The starting design was a 121-residue nanobody directed at an HTH luxR-type domain-containing protein from Bacteroidota. Residues are numbered sequentially along each chain, not by an antibody scheme.

Target sequence: MKGEIFIKPTLTRREEEILRLISQEYTSNEIARLLEISVRTVETHRKNLLIKTSSNSVVGLLKYAIQQGWVPGFYRNTKL

Starting design: EVQLVESGGGLVQPGGSLRLSCAASGRTSNVISTGWFRQAPGKGRELVASITVTRRAIYYPDSVEGRFTISRDNAKRMVYLQMNSLRAEDTAVYYCAADTVGSGGSGYDYWGQGTQVTVSS

A model of the two together, with the target as the first chain:
């Protein structure tokens, strides 16, 4: 582990896009369909996002996305 | 490639209600979510509601929470903003915007022309 916190890790444009979709509660299958890539590719990007943002879970990814200004905050489910 | 047209703006008294509509046309299959933004004179654009195409995820900032409601009808390609308990500070031009596949960073590459909402005594 490096001794410093990375405040602005280097995400690819595709990783930024997938992070935004995750933050909007799209599933891996839905992301794969929208981006016309395999589910395996989506899941590889999700793993890389956890590593690059030093996150253990989706909550960490969401905090990172909000900090970057890529999403406005925590989304809510529509009640049925 | 997505075209957006807002309607439903106007003049209302404080405490009144308005319903804004956003009609989408063109290549709507790429839309991820639709947002309503507002811009008061001399201020930046502010997101006031967003909803995904799936309708499972909705966002409101604290300033409008409980007063504004976003909804969408995918068959009609419409998104609505119901604005209740309007205040003078809600006076602004309201825009709908679409987040689409291929957008960088914050998304929202496509915008309507805007509709004026004025809340005045």
């Amino acid at each position: 582990m490096k001794g410093e916190i990375f405040i602005k890790p280097t995400l690819t444009r595709r990783e930024e896009e997938i992070l935004r979709l995750i933050s909007q509660e799209y599933t891996s299958n839905e992301i794969a369909r929208l981006l016309e890539i395999s589910v395996r590719t989506v899941e590889t990007h999700r793993k890389n996002l956890l590593i690059k943002t030093s996150s253990n879970s989706v909550v960490g990814l969401l905090k990172y996305a909000i900090q970057q200004g890529w999403v406005p905050g925590f989304y809510r489910n529509t009640k049925l | 490639e997505v075209q957006l047209v807002e309607s439903g703006g106007g003049l209302v008294q404080p405490g009144g209600s308005l319903r804004l509509s956003c009609a989408a046309s063109g290549r709507t299959s790429n839309v991820i979510s639709t947002g309503w933004f507002r811009q008061a004179p001399g201020k930046g654009r502010e997101l006031v509601a967003s909803i995904t195409v799936t309708r499972r995820a909705i966002y409101y900032p604290d300033s409008v929470e409980g007063r504004f409601t976003i909804s969408r009808d995918n068959a009609k390609r419409m998104v609505y903003l119901q604005m209740n308990s309007l205040r003078a500070e809600d006076t602004a031009v309201y825009y709908c915007a679409a987040d689409t596949v291929g957008s960088g960073g914050s998304g929202y590459d496509y915008w309507g022309q805007g509709t004026q909402v004025t809340v005045s005594s």

All structures and binding changes were predicted by computation, and none was confirmed experimentally.

In CDR1, Ile32 lay against the target's Leu21 and Tyr26, and Ser33 hydrogen-bonded to its Gln24. CDR2 covered target residues Gln24 to Tyr26 and the loop around Tyr75, with the binder's Arg56 forming a salt bridge to Glu30. In CDR3, Asp99 paired with the target's Arg20, and Val101 met its Leu34 and Leu35. The framework residues Leu47 and Glu65 reached the target's Pro72 and Arg76, respectively. Each variant was built on, and compared with, the best design so far, termed the incumbent.

The variant with threonine in place of Ser33, glutamine in place of Arg55, leucine in place of Gly102 and alanine in place of Gly105 was predicted to lose affinity. It could not be placed reliably on the target. Ser33 and the backbone of Gly102 had hydrogen-bonded to the target's Gln24 and Glu17, so larger side chains may have disturbed either site.

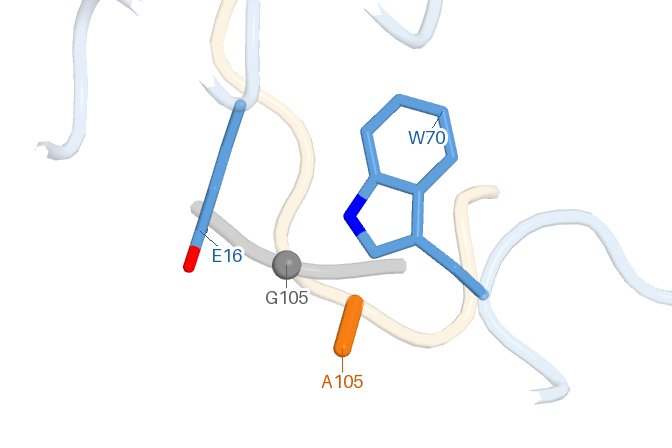
Alanine in place of Gly105 near the target's Glu16 and Trp70, with the old residue in gray, the new one in orange and target residues in blue. Throughout, dashed lines are the polar contacts of just the one model drawn; the text follows the consensus of the predictions, so the two can differ.

In predicted binding, the variant with asparagine in place of Gly105 and leucine in place of Ser106 was improved. Leu106 rested against the target's Trp70, which serine had only grazed, and the binder's Ile32 gained contact with Leu34. Asn105, like the glycine, remained peripheral. Leucine suits an aromatic surface, although neither edit was tested alone. Both were carried forward.

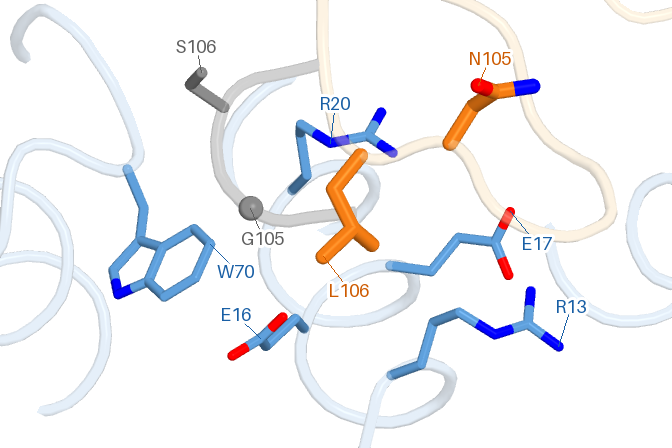
Leucine in place of Ser106 and asparagine in place of Gly105 near the target's Glu16, Arg20 and Trp70, with the old binder laid onto the new pose.

According to the structural model, histidine in place of Arg55 with glutamine in place of Ala57 decreased binding. Position 55 lost a backbone hydrogen bond to the target's Thr78. Ala57 had nestled among the target's Gln24, Glu25 and Tyr75, whereas glutamine bonded to the backbone of Ser23 instead. The binder also lost its hydrogen bonds from Ser33 to Gln24 and from Ile58 to Arg76, suggesting that the longer side chain unseated its neighbours.

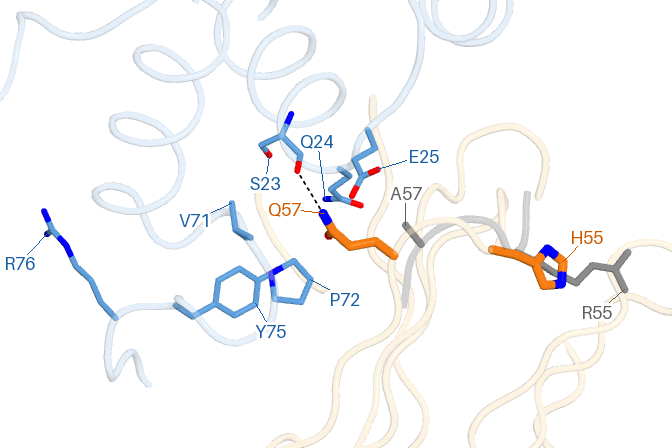
Glutamine in place of Ala57 and histidine in place of Arg55, with the target's Ser23, Gln24, Glu25 and Tyr75.

With valine in place of Ser50, glycine in place of Arg56, leucine in place of Val101 and valine in place of Leu106, modelled binding weakened sharply. No dependable pose emerged. Arg56 had bridged to the target's Glu30 and hydrogen-bonded to the backbones of Glu25 and Thr78. Glycine removes the charge and loosens the chain, making it a plausible cause, though the binder's nonpolar contacts with Leu35 and Trp70 were also exposed to change.

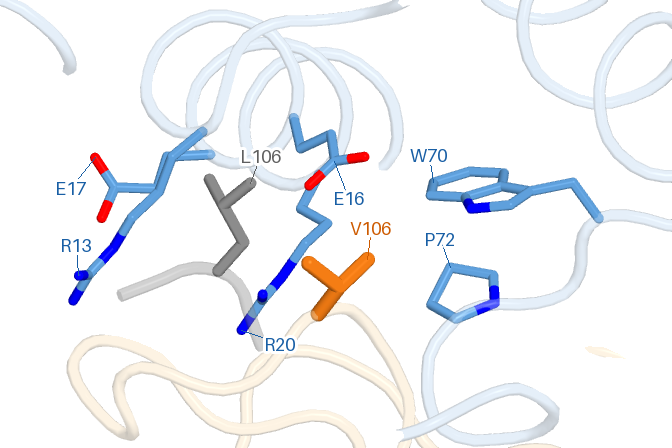
Valine in place of Leu106, with the target's Glu16, Arg20 and Trp70.

The variant with methionine in place of Tyr59 and threonine in place of Asn105 was expected to bind far less tightly than the incumbent. The tyrosine ring had lain across the target's Pro72, Gly73 and Tyr75. Methionine met Phe74 and Tyr75 instead, and the binder's Glu65 lost its salt bridge to Arg76. Position 105 stayed marginal, so the likelier cause was the loss of a flat ring that fitted the proline and glycine.

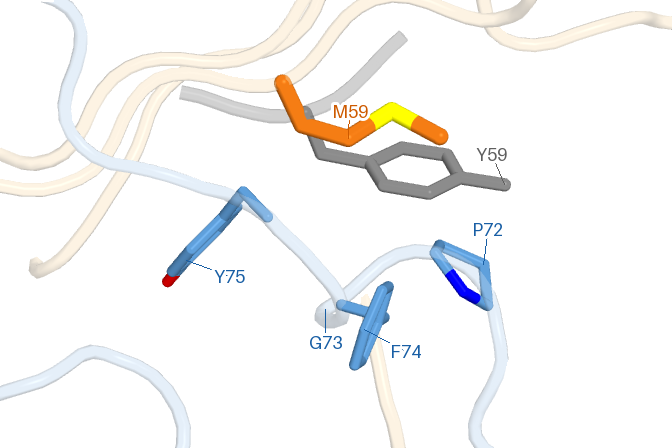
Methionine in place of Tyr59, with the target's Pro72, Gly73, Phe74 and Tyr75.

For the variant with valine in place of Ile32, lysine in place of Tyr59, lysine in place of Gly104 and valine in place of Leu106, estimated affinity was far below the incumbent's. Its position on the target was uncertain. Lys59 again removed the ring, and Lys104 put a positive charge where glycine had brushed the target's Arg13. Either could have contributed.

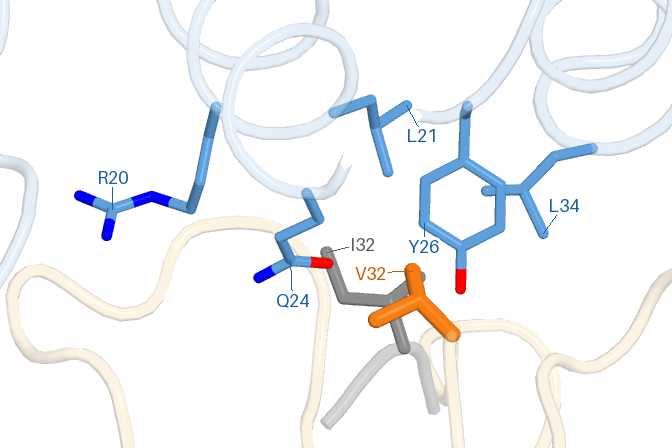
Valine in place of Ile32, with the target's Leu21, Tyr26 and Leu34.

The variant with valine in place of Ile58 lost predicted affinity. Isoleucine had touched the target's Thr78 and paired backbone to backbone with Arg76, and valine held neither contact steadily. The binder's Gly102 also lost a backbone hydrogen bond to Arg13. In this background, trimming one carbon apparently loosened the end of CDR2.

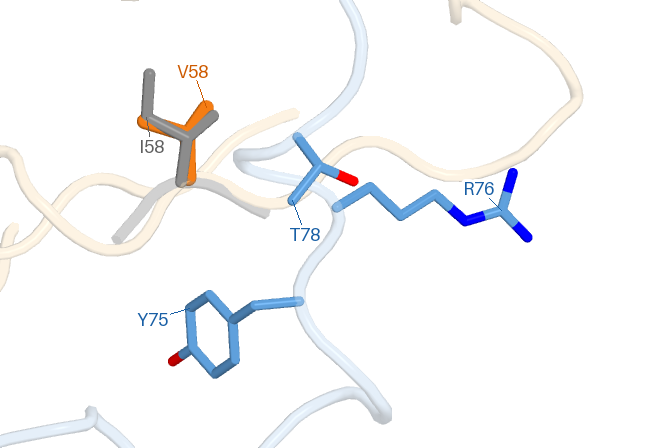
Valine in place of Ile58, with the target's Tyr75, Arg76 and Thr78.

In computed binding, the variant with threonine in place of Ile32, asparagine in place of Arg55, histidine in place of Arg56 and glutamate in place of Asp99 was severely impaired. No convincing complex was obtained. The edits put a polar group into the target's Leu21, Tyr26 and Leu34 patch, removed the arginine paired with its Glu30, and lengthened the acid that engaged its Arg20 and Gln24. Their effects could not be separated.

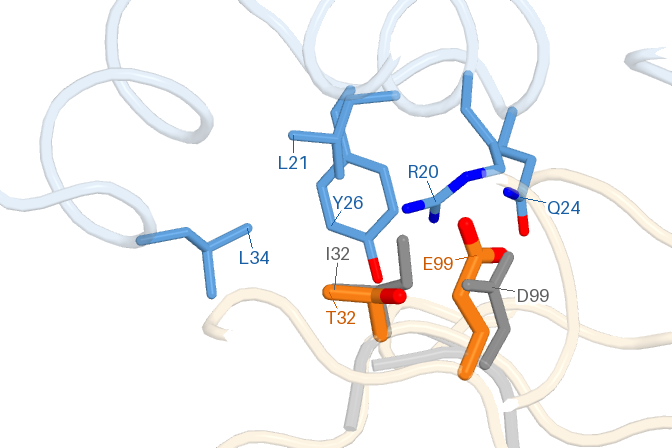
Threonine in place of Ile32 and glutamate in place of Asp99 near the target's Arg20, Leu21, Gln24 and Tyr26, with the variant laid onto the earlier design's pose.

According to the model, threonine in place of Val31, serine in place of Thr52, valine in place of Ile58 and serine in place of Leu106 together increased binding. Ser106 exchanged contact with the target's Trp70 for a hydrogen bond to Arg20, so leucine was not essential there. Ser52 kept contact with the target's Tyr26 but not Gln24, and position 31 had no stable partner before or after. Val58 now retained both the Arg76 pairing and the Thr78 contact, indicating that its effect depended on the surrounding residues. No single edit could be credited, and all four were carried forward.

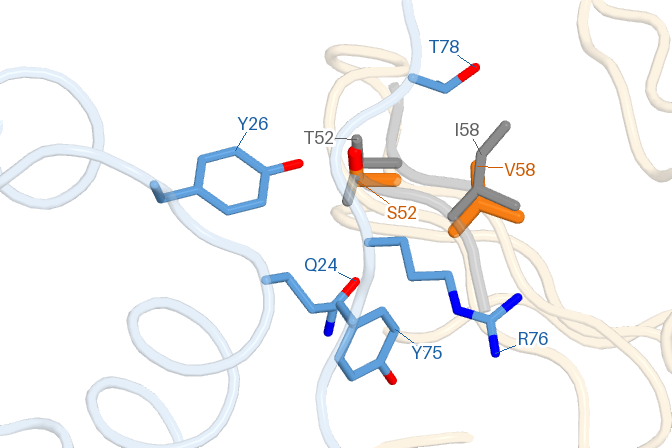
Valine in place of Ile58 and serine in place of Thr52, with the target's Gln24, Tyr26, Arg76 and Thr78.

With valine in place of Ile32, predicted binding held about steady. Valine preserved the contacts with the target's Leu21 and Tyr26 and the backbone hydrogen bond to Tyr26, and it also touched Leu34. A slightly smaller branched side chain thus seemed sufficient for this patch. The incumbent was retained with its isoleucine.

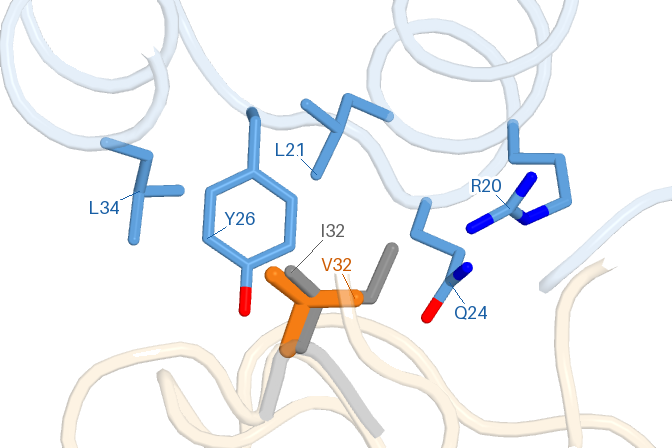
Valine in place of Ile32, with the target's Leu21, Gln24, Tyr26 and Leu34.

The variant with glutamine in place of Ser33 was expected to bind more tightly than the incumbent. Serine had only hydrogen-bonded to the target's Gln24. Glutamine lay against both Gln24 and Tyr75 and hydrogen-bonded to the latter, while the binder's Ile32 gained contact with Gln24 and its Ala57 with Glu25. The longer side chain, with its polar tip, appeared to span two segments of the target. This variant became the incumbent.

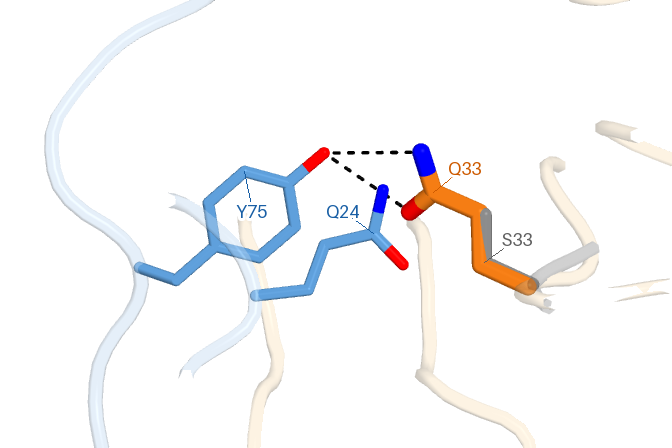
Glutamine in place of Ser33, with the target's Gln24 and Tyr75.

Estimated affinity was far lower for the variant with threonine in place of Gln33, tyrosine in place of Ser52, lysine in place of Thr54 and asparagine in place of Ser106. Thr33 bonded to the target's Gln24 but no longer reached Tyr75, and Tyr52 met Gln24 instead of Tyr26. Asn106 kept the hydrogen bond that serine had by then formed with the target's Glu16. The pose shifted, and the binder's Ile32 and Val53 lost their backbone hydrogen bonds to Tyr26. New salt bridges from Lys54 to the target's Glu30 and from Arg55 to its Glu25 did not compensate.

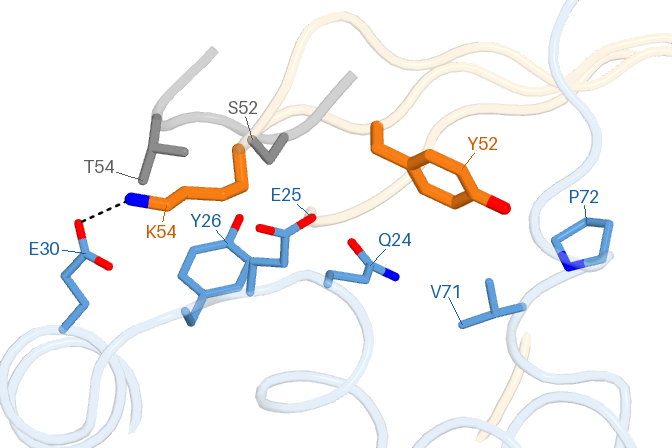
Lysine in place of Thr54 and tyrosine in place of Ser52, with the target's Gln24, Glu25, Tyr26 and Glu30.

The variant with glutamine in place of Ser52 suffered a large predicted loss of affinity. Serine had sat against the target's Tyr26, and with glutamine the binder could not be positioned with confidence. Since threonine and serine were accommodated here and tyrosine had accompanied a shifted pose, the site probably had room only for a small side chain.

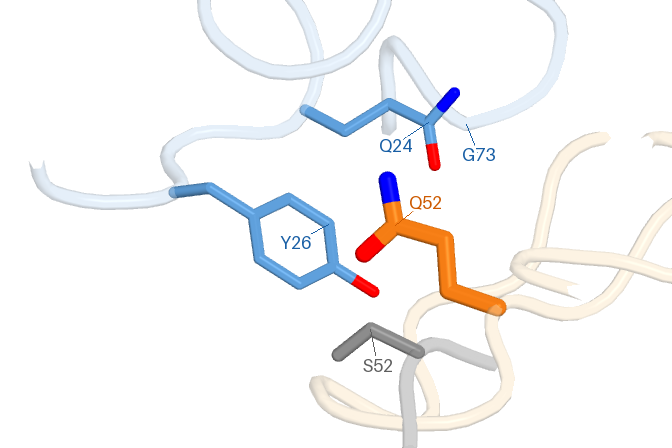
Glutamine in place of Ser52, with the target's Gln24, Tyr26 and Gly73.

In modelled binding, the variant with glycine in place of Ala57, isoleucine in place of Val58, serine in place of Gly102 and leucine in place of Gly107 was greatly impaired. Its pose was unresolved. Isoleucine had been tolerated at position 58 earlier. Likelier causes were the loss of the methyl group facing the target's Gln24, Glu25 and Tyr75, or the added side chains in CDR3 near its Glu17 and Arg20.

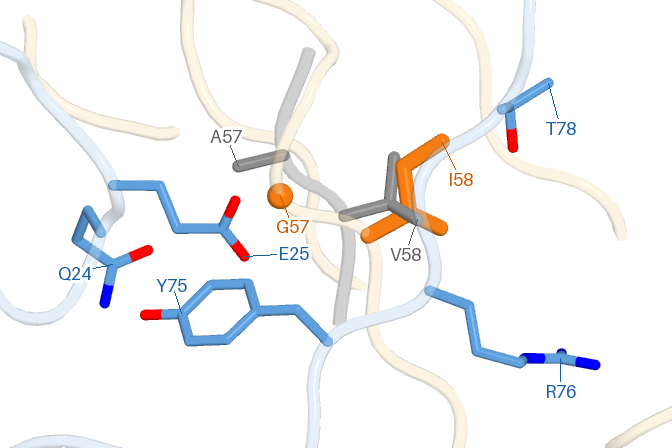
Glycine in place of Ala57 and isoleucine in place of Val58, with the target's Gln24, Glu25, Tyr75, Arg76 and Thr78.

According to the model, alanine in place of Gln33, glycine in place of Ala57, threonine in place of Gly102 and histidine in place of Ser106 markedly decreased binding. No trustworthy pose was found. The first two edits stripped side chains that had met the target's Gln24 and Tyr75, and the others added bulk beside its Glu17 and Glu16. Either change may have mattered.

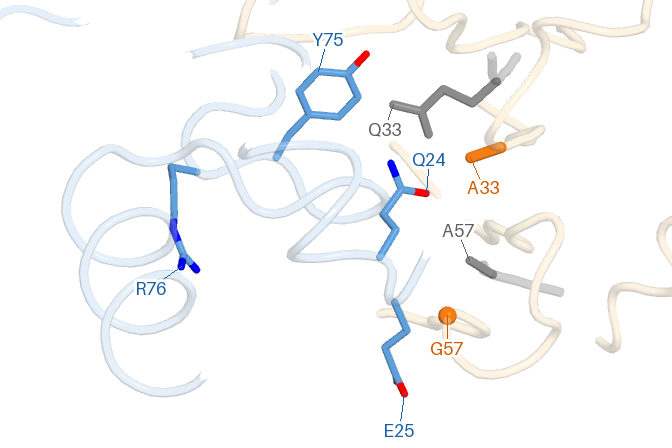
Glycine in place of Ala57 and alanine in place of Gln33, with the target's Gln24, Glu25 and Tyr75.

With alanine in place of Ile32, computed binding weakened. The backbone hydrogen bond to the target's Tyr26 survived, but side-chain contact with Leu21, Gln24, Tyr26 and Leu34 disappeared. The binder's Val101 gained contact with Leu21, while its Gln33, Arg56 and Ala57 each lost an interaction. Unlike valine, alanine seemed too small to fill the patch.

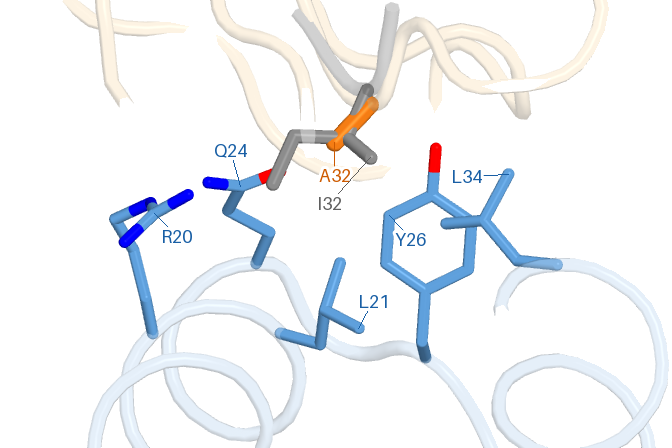
Alanine in place of Ile32, with the target's Leu21, Gln24, Tyr26 and Leu34.

The best design overall was the variant that introduced Gln33. It also differed from the start by Thr31, Ser52, Val58 and Asn105, with position 106 returned to serine. Its interface was modelled with confidence, and its predicted binding was far better than that of the starting design.

Final design: EVQLVESGGGLVQPGGSLRLSCAASGRTSNTIQTGWFRQAPGKGRELVASISVTRRAVYYPDSVEGRFTISRDNAKRMVYLQMNSLRAEDTAVYYCAADTVGSGNSGYDYWGQGTQVTVSS

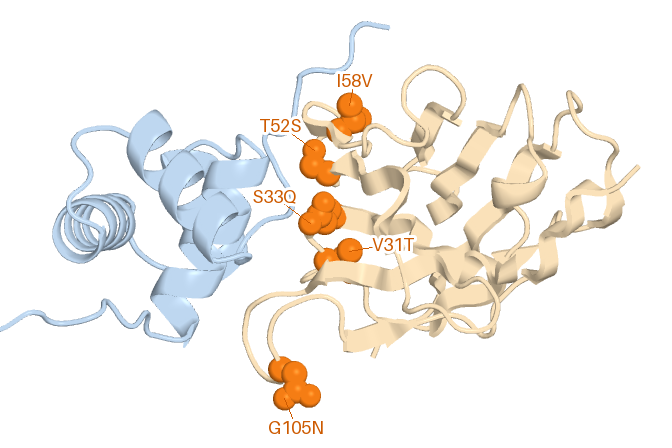
The whole final complex, with the target in pale blue, the binder in pale orange and side chains that differ from the start as orange spheres.

For this target, the predictions favored a branched nonpolar side chain at binder position 32, against Leu21, Tyr26 and Leu34, and glutamine at 33, reaching from Gln24 to Tyr75. Position 52 needed to stay small beside the target's Tyr26. Position 58 paired with the backbone of its Arg76, with the choice of valine or isoleucine depending on context.

Less direct evidence, from combined edits, favored keeping the binder's Ala57, the ring of Tyr59 over the target's Pro72, and the salt bridges from Arg56 to Glu30, Glu65 to Arg76 and Asp99 to Arg20. It also favored nonpolar Val101 against the target's Leu34 and Leu35, and glycine at binder positions 102 and 104, whose backbones bonded to Glu17 and Arg13. The predictions argued against bulk at position 52, truncation at 32, and adding salt bridges at the expense of the backbone hydrogen bonds to the target's Tyr26.